The surface that this antibody Fv covers on the cysteine-rich CPCC domain-containing protein of Holdemanella is a patchwork of loops, strands and helices, mixing acidic side chains with aromatic rings and several glycines. Every structure and effect described here is computed, and none comes from a binding measurement.

Target sequence: MCPVCGKYRFTGCGSFDICKFCGWEDDDLMEDNPDYSGGANDLSLNDFRKEYQKKIQENPNYKWIIEVDKKRK

Starting Fv: VH: EVKLVESGGGLVQPGGSRKLSCAASGFTSSLDHMAWVRQAPGKGPEWVAFINYNGKRKYYADTVTGRFTISRENAKNTLYLEMSSLRSEDTAMYYCARIPAELGLGMLFGYWGQGTSVTVSS VL: DVVMTQTPLSLPVSLGDQASISCRSSQSLLDLQRNTYLHWYLQKPGQSPKLLIYKVSNRASGVPDRFSGSGSGTDFTLKISRVEAEDLGVYFCSQRLGASYTFGGGTKLEIK

Predicted starting complex, target first:
């Protein structure tokens, strides 16, 4: 399960997956070390959780994948 | 001085087995993901296997799944590739590679060893 | 699986020339990925590959600024502003998209 939002199940085997709801990339080193900021995601797990909470507070229907699709157009 | 040194290659008959080793020196490898990448003569590289920093995640290319096993001993700074049911298509130079954690899981092969040659021929 | 096609296969140059190498992917590398994992390697004769450019445009440590990478989606380019003798060899691009991890077939940069 995504450690940020809890709404997305990563596949496990071969997973370099990105959570469709929050945009967290499945990086086990960052997940094992919540304050580490040097991995696949720009923010540490703890900082990413804080930013996601702010986005949900501002828009309870926020989904990262929807925002990515808007920018691609 | 950071070095990756592969060993265990050589000539093998089809259907045979080999175990490759990669000795890391000049650093502690327990915070890096590691991989095996092979290159047949005159061809581009082909990723073979991946192992994460603590050995809990292992991924294999479809071409080797069920025949090859990647493992690591962090206390010895050593990476392994066990190869079985070898085929002529497995003939290549085999490299071990570091994937630095700070660049994520993008399969960025930041440092490569010198390679060990495996030739599968009768 | 994602196929990486490099052009040209061979690029003859004189020292001091500009050089440009293309890498095209069979699928967009922007699909659902947070990062564009498109990397460039140089393999000099008799050596293993070495990382040159990572994530499209970032130079690896010790790589001179005459090397630059660009592109998006399916089309990527490596440029060398002034070729030096140490730049000769075979250049490979690579990508990750989901569980696909593939390399291009290479571009040989060689003296005319």
């Amino acid at each position: 399960m995504c450690p940020v939002c809890g709404k997305y199940r990563f596949t496990g085997c071969g997973s370099f997956d990105i959570c469709k709801f929050c945009g967290w990339e499945d990086d086990d080193l960052m997940e094992d070390n919540p304050d580490y900021s040097g991995g696949a995601n720009d923010l540490s797990l703890n900082d990413f959780r804080k930013e996601y909470q702010k986005k949900i507070q501002e828009n309870p229907n926020y989904k990262w994948i929807i925002e990515v699709d808007k920018k691609r157009k | 001085e950071v070095k990756l040194v592969e060993s265990g290659g050589g000539l093998v008959q089809p259907g045979g087995s080999r175990k490759l080793s990669c000795a890391a020196s000049g650093f502690t490898s327990s915070l890096d993901h590691m991989a095996w990448v092979r290159q047949a003569p005159g061809k581009g590289p082909e990723w073979v296997a991946f192992i994460n920093y603590n050995g809990k995640r292992k991924y294999y290319a479809d071409t080797v799944t069920g025949r090859f096993t990647i493992s690591r001993e962090n206390a010895k700074n050593t990476l392994y590739l066990e190869m079985s049911s070898l085929r002529s298509e497995d003939t290549a130079m085999y490299y071990c590679a570091r994937i630095p954690a700070e660049l994520g899981l993008g399969m960025l092969f930041g440092y490569w060893g010198q390679g060990t040659s495996v030739t599968v021929s009768s | 699986d994602v196929v990486m096609t490099q052009t040209p296969l061979s690029l003859p140059v004189s020292l001091g020339d500009q050089a440009s190498i293309s890498c095209r992917s069979s699928q967009s590398l922007l699909d659902l990925q947070r990062n564009t994992y498109l990397h460039w390697y140089l393999q000099k004769p008799g050596q293993s590959p070495k990382l040159l450019i990572y994530k499209v445009s970032n130079r690896a440590s010790g790589v001179p600024d005459r090397f630059s990478g660009s592109g998006s989606g399916t089309d990527f380019t490596l440029k060398i502003s002034r070729v030096e003798a140490e730049d000769l060899g075979v250049y490979f691009c690579s990508q990750r998209l989901g569980a696909s991890y593939t390399f291009g077939g290479g571009t040989k940069l060689e003296i005319k």

Numbering is sequential along each chain. Antibody residues carry the prefix VH or VL, and unprefixed residues belong to the target. Each variant is built on, and compared with, the best design so far, called the incumbent. The first incumbent is the starting Fv, which cannot be placed reliably on the target.

## Variant 1: VH Y53S

VH Y53S is a poorer predicted binder than the starting Fv and is set aside. The mutation trades an aromatic ring in CDR-H2 for a small polar side chain. Neither design docks convincingly, so no particular contact can be blamed.

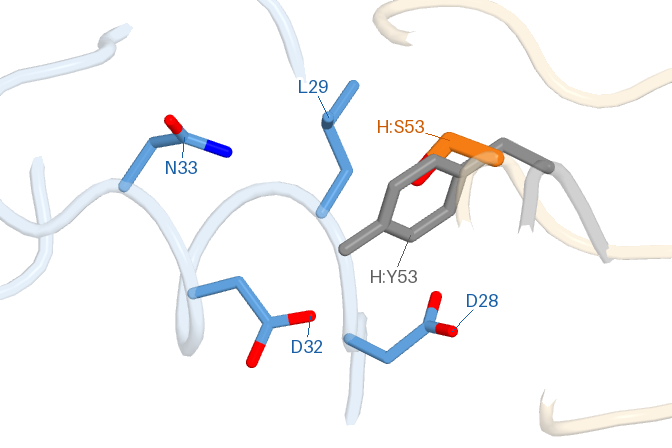
VH Y53S is shown with target D28, L29, D32 and N33, with the old side chain gray, the new one orange and the target's residues blue. These views use one predicted model apiece and draw its polar contacts as dashes; the text follows the consensus of the predictions, so the two can differ.

## Variant 2: VL R96M

VL R96M is predicted to be damaging, and the arginine stays. Methionine preserves much of the length of this CDR-L3 side chain but removes its charge. With the binding mode still uncertain, contacts offer no explanation.

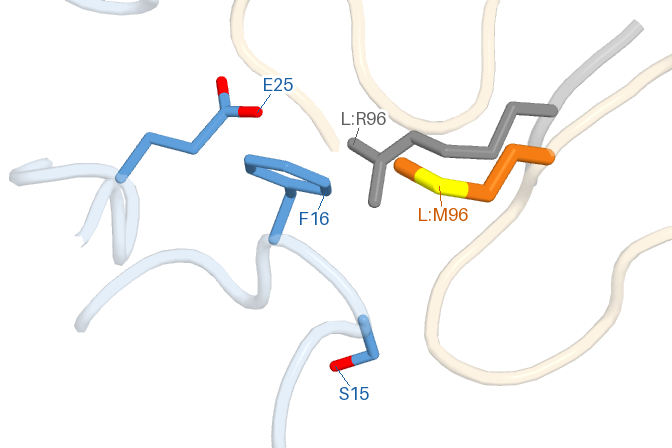
VL R96M is shown with target S15, F16 and E25.

## Variant 3: VH F109L

VH F109L is predicted to be strongly advantageous and becomes the incumbent. The Fv now takes up a defined position, yet the new CDR-H3 leucine makes no consistent contact with the target. The effect is presumably indirect: a smaller hydrophobic side chain may let the loop settle differently.

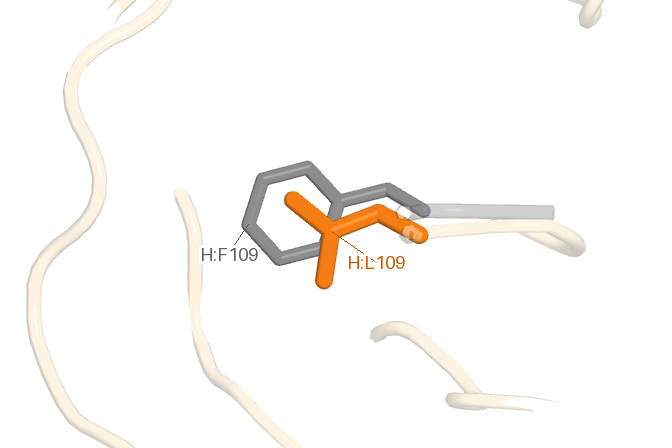
VH F109L is shown with the old binder laid onto the new pose and no target residue near enough to draw.

## Variant 4: VL N35K

VL N35K is predicted to be tolerated, with no real gain, and is not adopted. In CDR-L1, the asparagine hydrogen-bonds to D42, whereas the lysine lies against D42 and forms a salt bridge. Elsewhere, VL A99 loses contact with F16. Either polar partner appears to satisfy this aspartate.

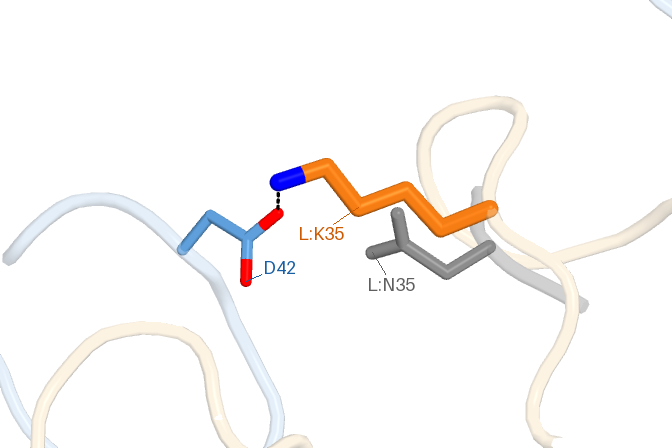
VL N35K is shown with target D42.

## Variant 5: VH Y53K/G104R

VH Y53K/G104R is a far poorer predicted binder and is discarded. In the incumbent, VH Y53 rests on helical D28 and L29 and hydrogen-bonds to D32, while VH G104 in CDR-H3 grazes D42. The variant has no dependable binding mode, although both new charges complement nearby aspartates. Loss of the ring would agree with the earlier serine result, but replacing a flexible glycine could also be responsible.

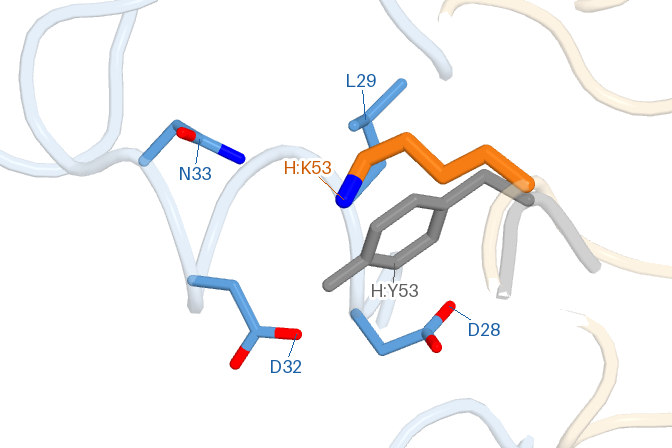
VH Y53K is shown with target D28, L29, D32 and N33, the variant laid onto the earlier design's pose.

## Variant 6: VH H33Q/E102R

VH H33Q/E102R is a better predicted binder, and both mutations are carried forward. In CDR-H1, the histidine touches F16 and L29 and hydrogen-bonds to D27, while the glutamine keeps only L29. In CDR-H3, the glutamate skims G38 and G39, and the arginine similarly skims S37 and G38.

Other contacts shift. VH R57 gains packing against C13 and a salt bridge to D28, and VH M107 forms a backbone-to-backbone hydrogen bond with G39. Meanwhile, VH N52 and VH Y53 let go of D28, and the VH A101 backbone loses its hydrogen bond to Y36. The charge reversal may suit this acidic surface, but neither mutation can be credited alone.

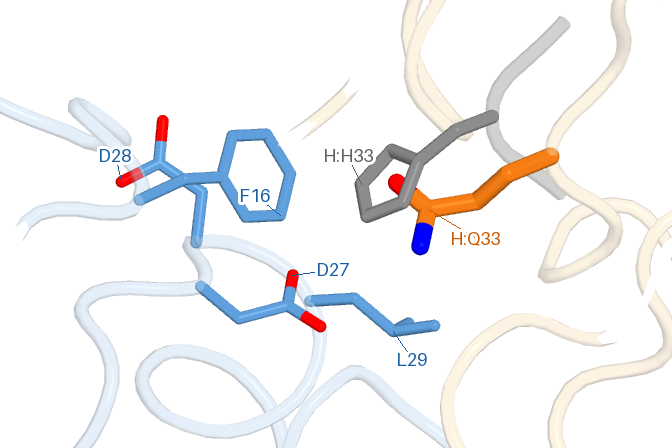
VH H33Q is shown with target F16, D27, D28 and L29.

## Variant 7: VH L31I with VL R96I

The pair VH L31I and VL R96I is predicted to be severely damaging and is dropped. VH L31, in CDR-H1, sits against L29 and Y36. VL R96 forms a salt bridge with E25, lies against A40 and hydrogen-bonds to its backbone. The variant no longer docks reliably. Isoleucine can supply neither of the arginine's polar interactions, though its branching may also fit poorly at VH 31.

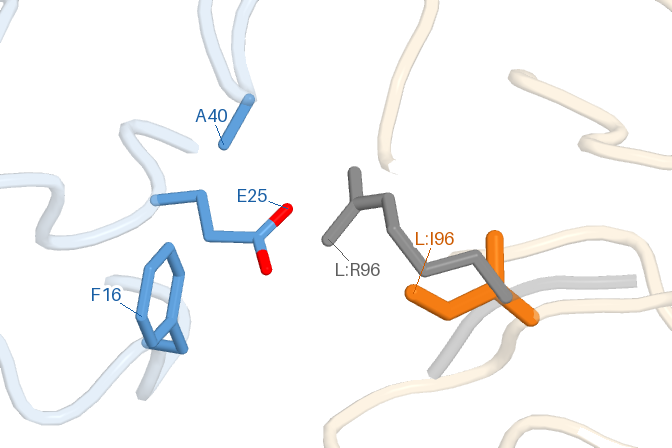
VL R96I is shown with target F16, E25 and A40, the variant laid onto the earlier design's pose.

## Variant 8: VH N54K with VL R96P

Combining VH N54K with VL R96P gives a much poorer predicted binder, so the incumbent stands. VH N54, in CDR-H2, only brushes D32, whereas VL R96 engages both E25 and A40. The variant's placement is uncertain. Proline removes the charge and constrains the backbone, making it the likelier cause, although the lysine is not tested separately.

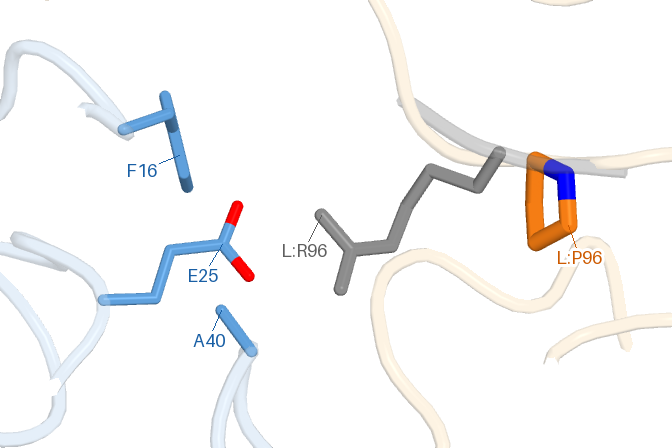
VL R96P is shown with target F16, E25 and A40, the variant laid onto the earlier design's pose.

## Variant 9: VH M34E/L103P

VH M34E/L103P is predicted to be advantageous and becomes the incumbent. Neither residue at VH 34, in CDR-H1, holds a contact with the target. In CDR-H3, a leucine that glances off S37 and G38 gives way to a proline seated against S37. The VH A101 backbone regains its hydrogen bond to Y36, while VH M107 loses its bond to G39. Proline may stiffen the loop in a useful shape, but the two mutations' contributions cannot be separated.

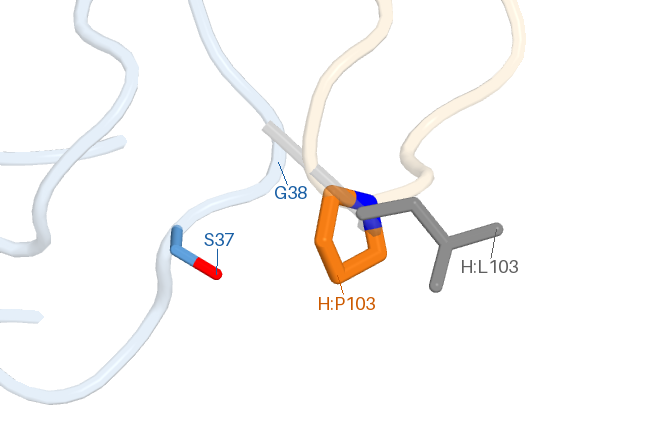
VH L103P is shown with target S37 and G38.

## Variant 10: VL R34Y/R96V

With VL R34Y/R96V, the Fv is a far poorer predicted binder, and neither mutation is kept. In the incumbent, VL R34 in CDR-L1 leans on helical F48, and VL R96 pairs with E25. The variant loses both positive charges and has no clear docking position. Either loss could matter, though every uncharged replacement of VL R96 has accompanied a decline.

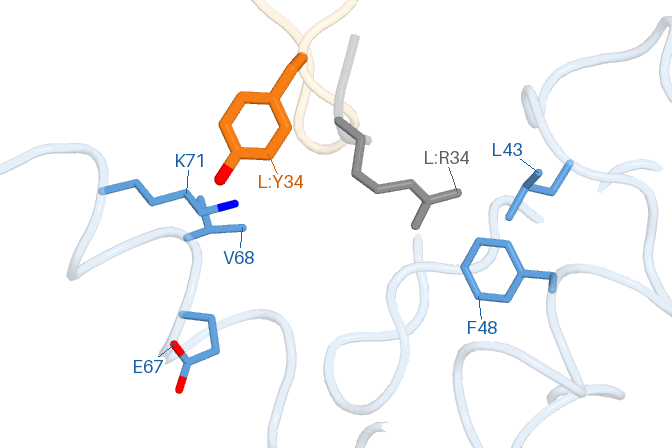
VL R34Y is shown with target L43, F48, E67, V68 and K71.

## Variant 11: VH Y59K with VL R34S

Together, VH Y59K and VL R34S are predicted to be highly damaging and are rejected. The CDR-H2 tyrosine lies against F16 and hydrogen-bonds to the G14 backbone. The lysine instead touches S15 and bonds to its backbone. Serine at VL 34 gives up the contact with F48. Two aromatic residues of the target thus each lose a partner, which plausibly outweighs the replacement hydrogen bond.

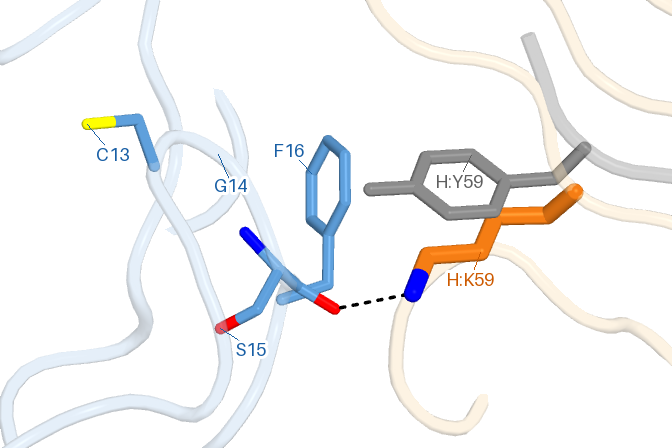
VH Y59K is shown with target C13, G14, S15 and F16.

## Variant 12: VL D31E

VL D31E is predicted to be roughly neutral, leaving the incumbent in place. The CDR-L1 aspartate just reaches W64 and V68, and the longer glutamate just reaches W64 and I65. Nearby, VL Q33 gains packing against I18 and a hydrogen bond to E25, and VL R34 bonds to the C22 backbone. These extra contacts bring no clear benefit.

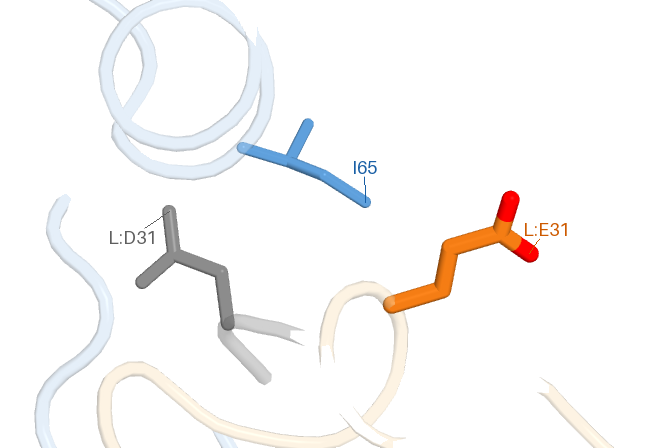
VL D31E is shown with target I65, the old binder laid onto the new pose.

## Variant 13: VH F50V with VL Q33Y

VH F50V combined with VL Q33Y makes a much poorer predicted binder, which is not retained. In CDR-L1, a glutamine that grazes I18 becomes a tyrosine that nestles against F48, K55, Y62 and W64 and hydrogen-bonds to Y62. In CDR-H2, however, valine loses the phenylalanine's contact with F16, and VH R57 stops packing against G14 and D28. The VH losses may dominate, or the bulky tyrosine may displace the Fv.

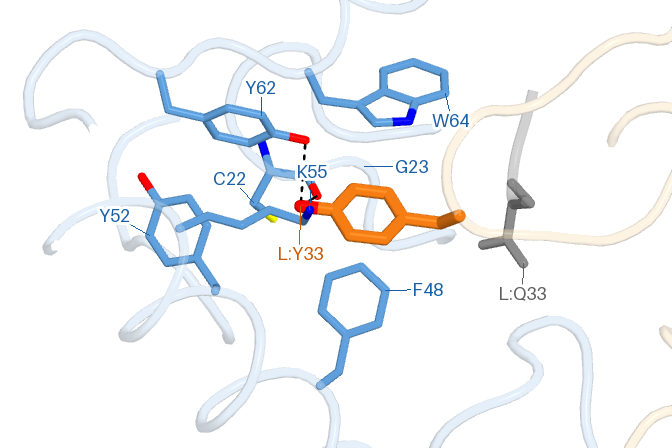
VL Q33Y is shown with target F48, K55, Y62 and W64, the old binder laid onto the new pose.

## Variant 14: VH R57Y

VH R57Y is predicted to be damaging, so the arginine remains. Both CDR-H2 side chains lie against C13, G14 and D28, but only arginine adds a salt bridge to D28 and a hydrogen bond to the C13 backbone. Because the packing partners are unchanged, this single mutation suggests that the polar interactions matter.

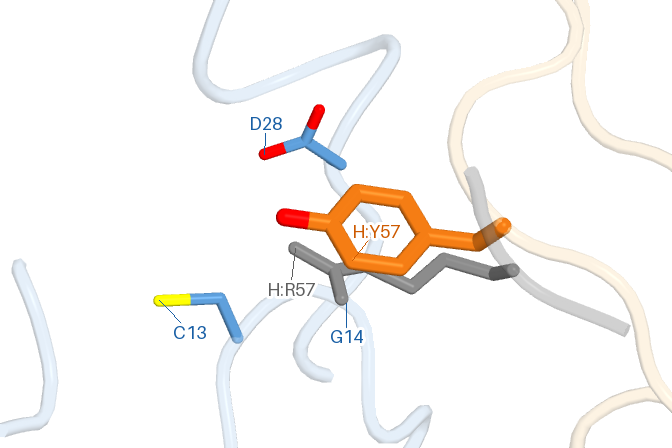
VH R57Y is shown with target C13, G14 and D28.

## Variant 15: VH Q33K with VL R34S

The combination of VH Q33K and VL R34S is a far poorer predicted binder and is discarded. In the incumbent, VH Q33 touches L29 and VL R34 touches F48, whereas the variant cannot be positioned with confidence. Lysine may sit badly beside hydrophobic L29, and serine is probably too short to reach F48. Their separate effects are unresolved.

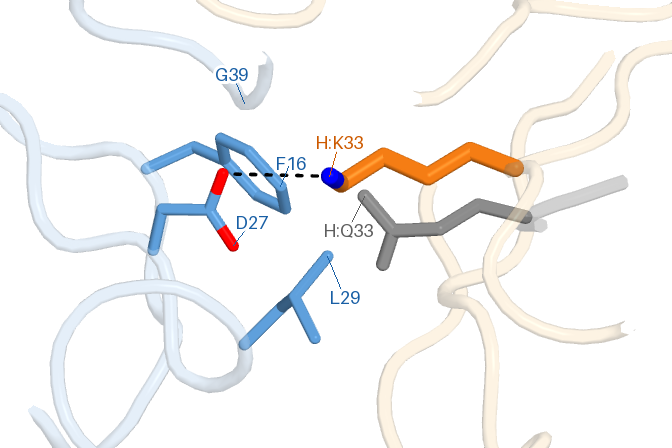
VH Q33K is shown with target F16, D27, L29 and G39.

## The resulting design

The best design is variant 9, carrying VH H33Q/M34E/E102R/L103P/F109L with VL unchanged. It is a far better predicted binder than the starting Fv, and its interface is modelled with moderate confidence.

Final Fv: VH: EVKLVESGGGLVQPGGSRKLSCAASGFTSSLDQEAWVRQAPGKGPEWVAFINYNGKRKYYADTVTGRFTISRENAKNTLYLEMSSLRSEDTAMYYCARIPARPGLGMLLGYWGQGTSVTVSS VL: DVVMTQTPLSLPVSLGDQASISCRSSQSLLDLQRNTYLHWYLQKPGQSPKLLIYKVSNRASGVPDRFSGSGSGTDFTLKISRVEAEDLGVYFCSQRLGASYTFGGGTKLEIK

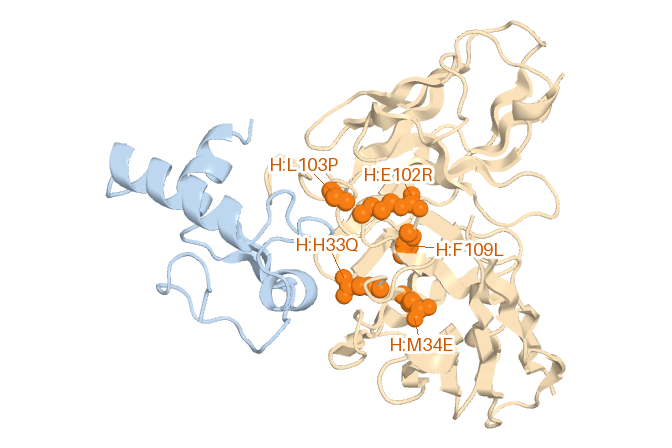
The final complex is shown with the target pale blue, the binder pale orange and the side chains that differ from the start as orange spheres.

## What the target wants

The predictions favor arginines opposite two of the target's carboxylates, VH R57 at D28 and VL R96 at E25. D42 accepts either asparagine or lysine at VL 35. Hydrophobic and aromatic partners cover F16, chiefly VH F50, VH Y59 and VH M107, while VH L31, VH Q33 and VH Y53 surround L29, with the tyrosine also bonding to D32. The long side chain of VL R34 reaches F48, although its role is only tested in pairs of mutations.

In CDR-H3, the predictions favor leucine over phenylalanine at VH 109, away from direct contact, and the best design presents VH A101 and VH P103 to Y36 and S37. They argue against removing the arginines at VH 57 and VL 96, replacing the aromatic residues of CDR-H2, or adding positive charge merely because the surface is acidic.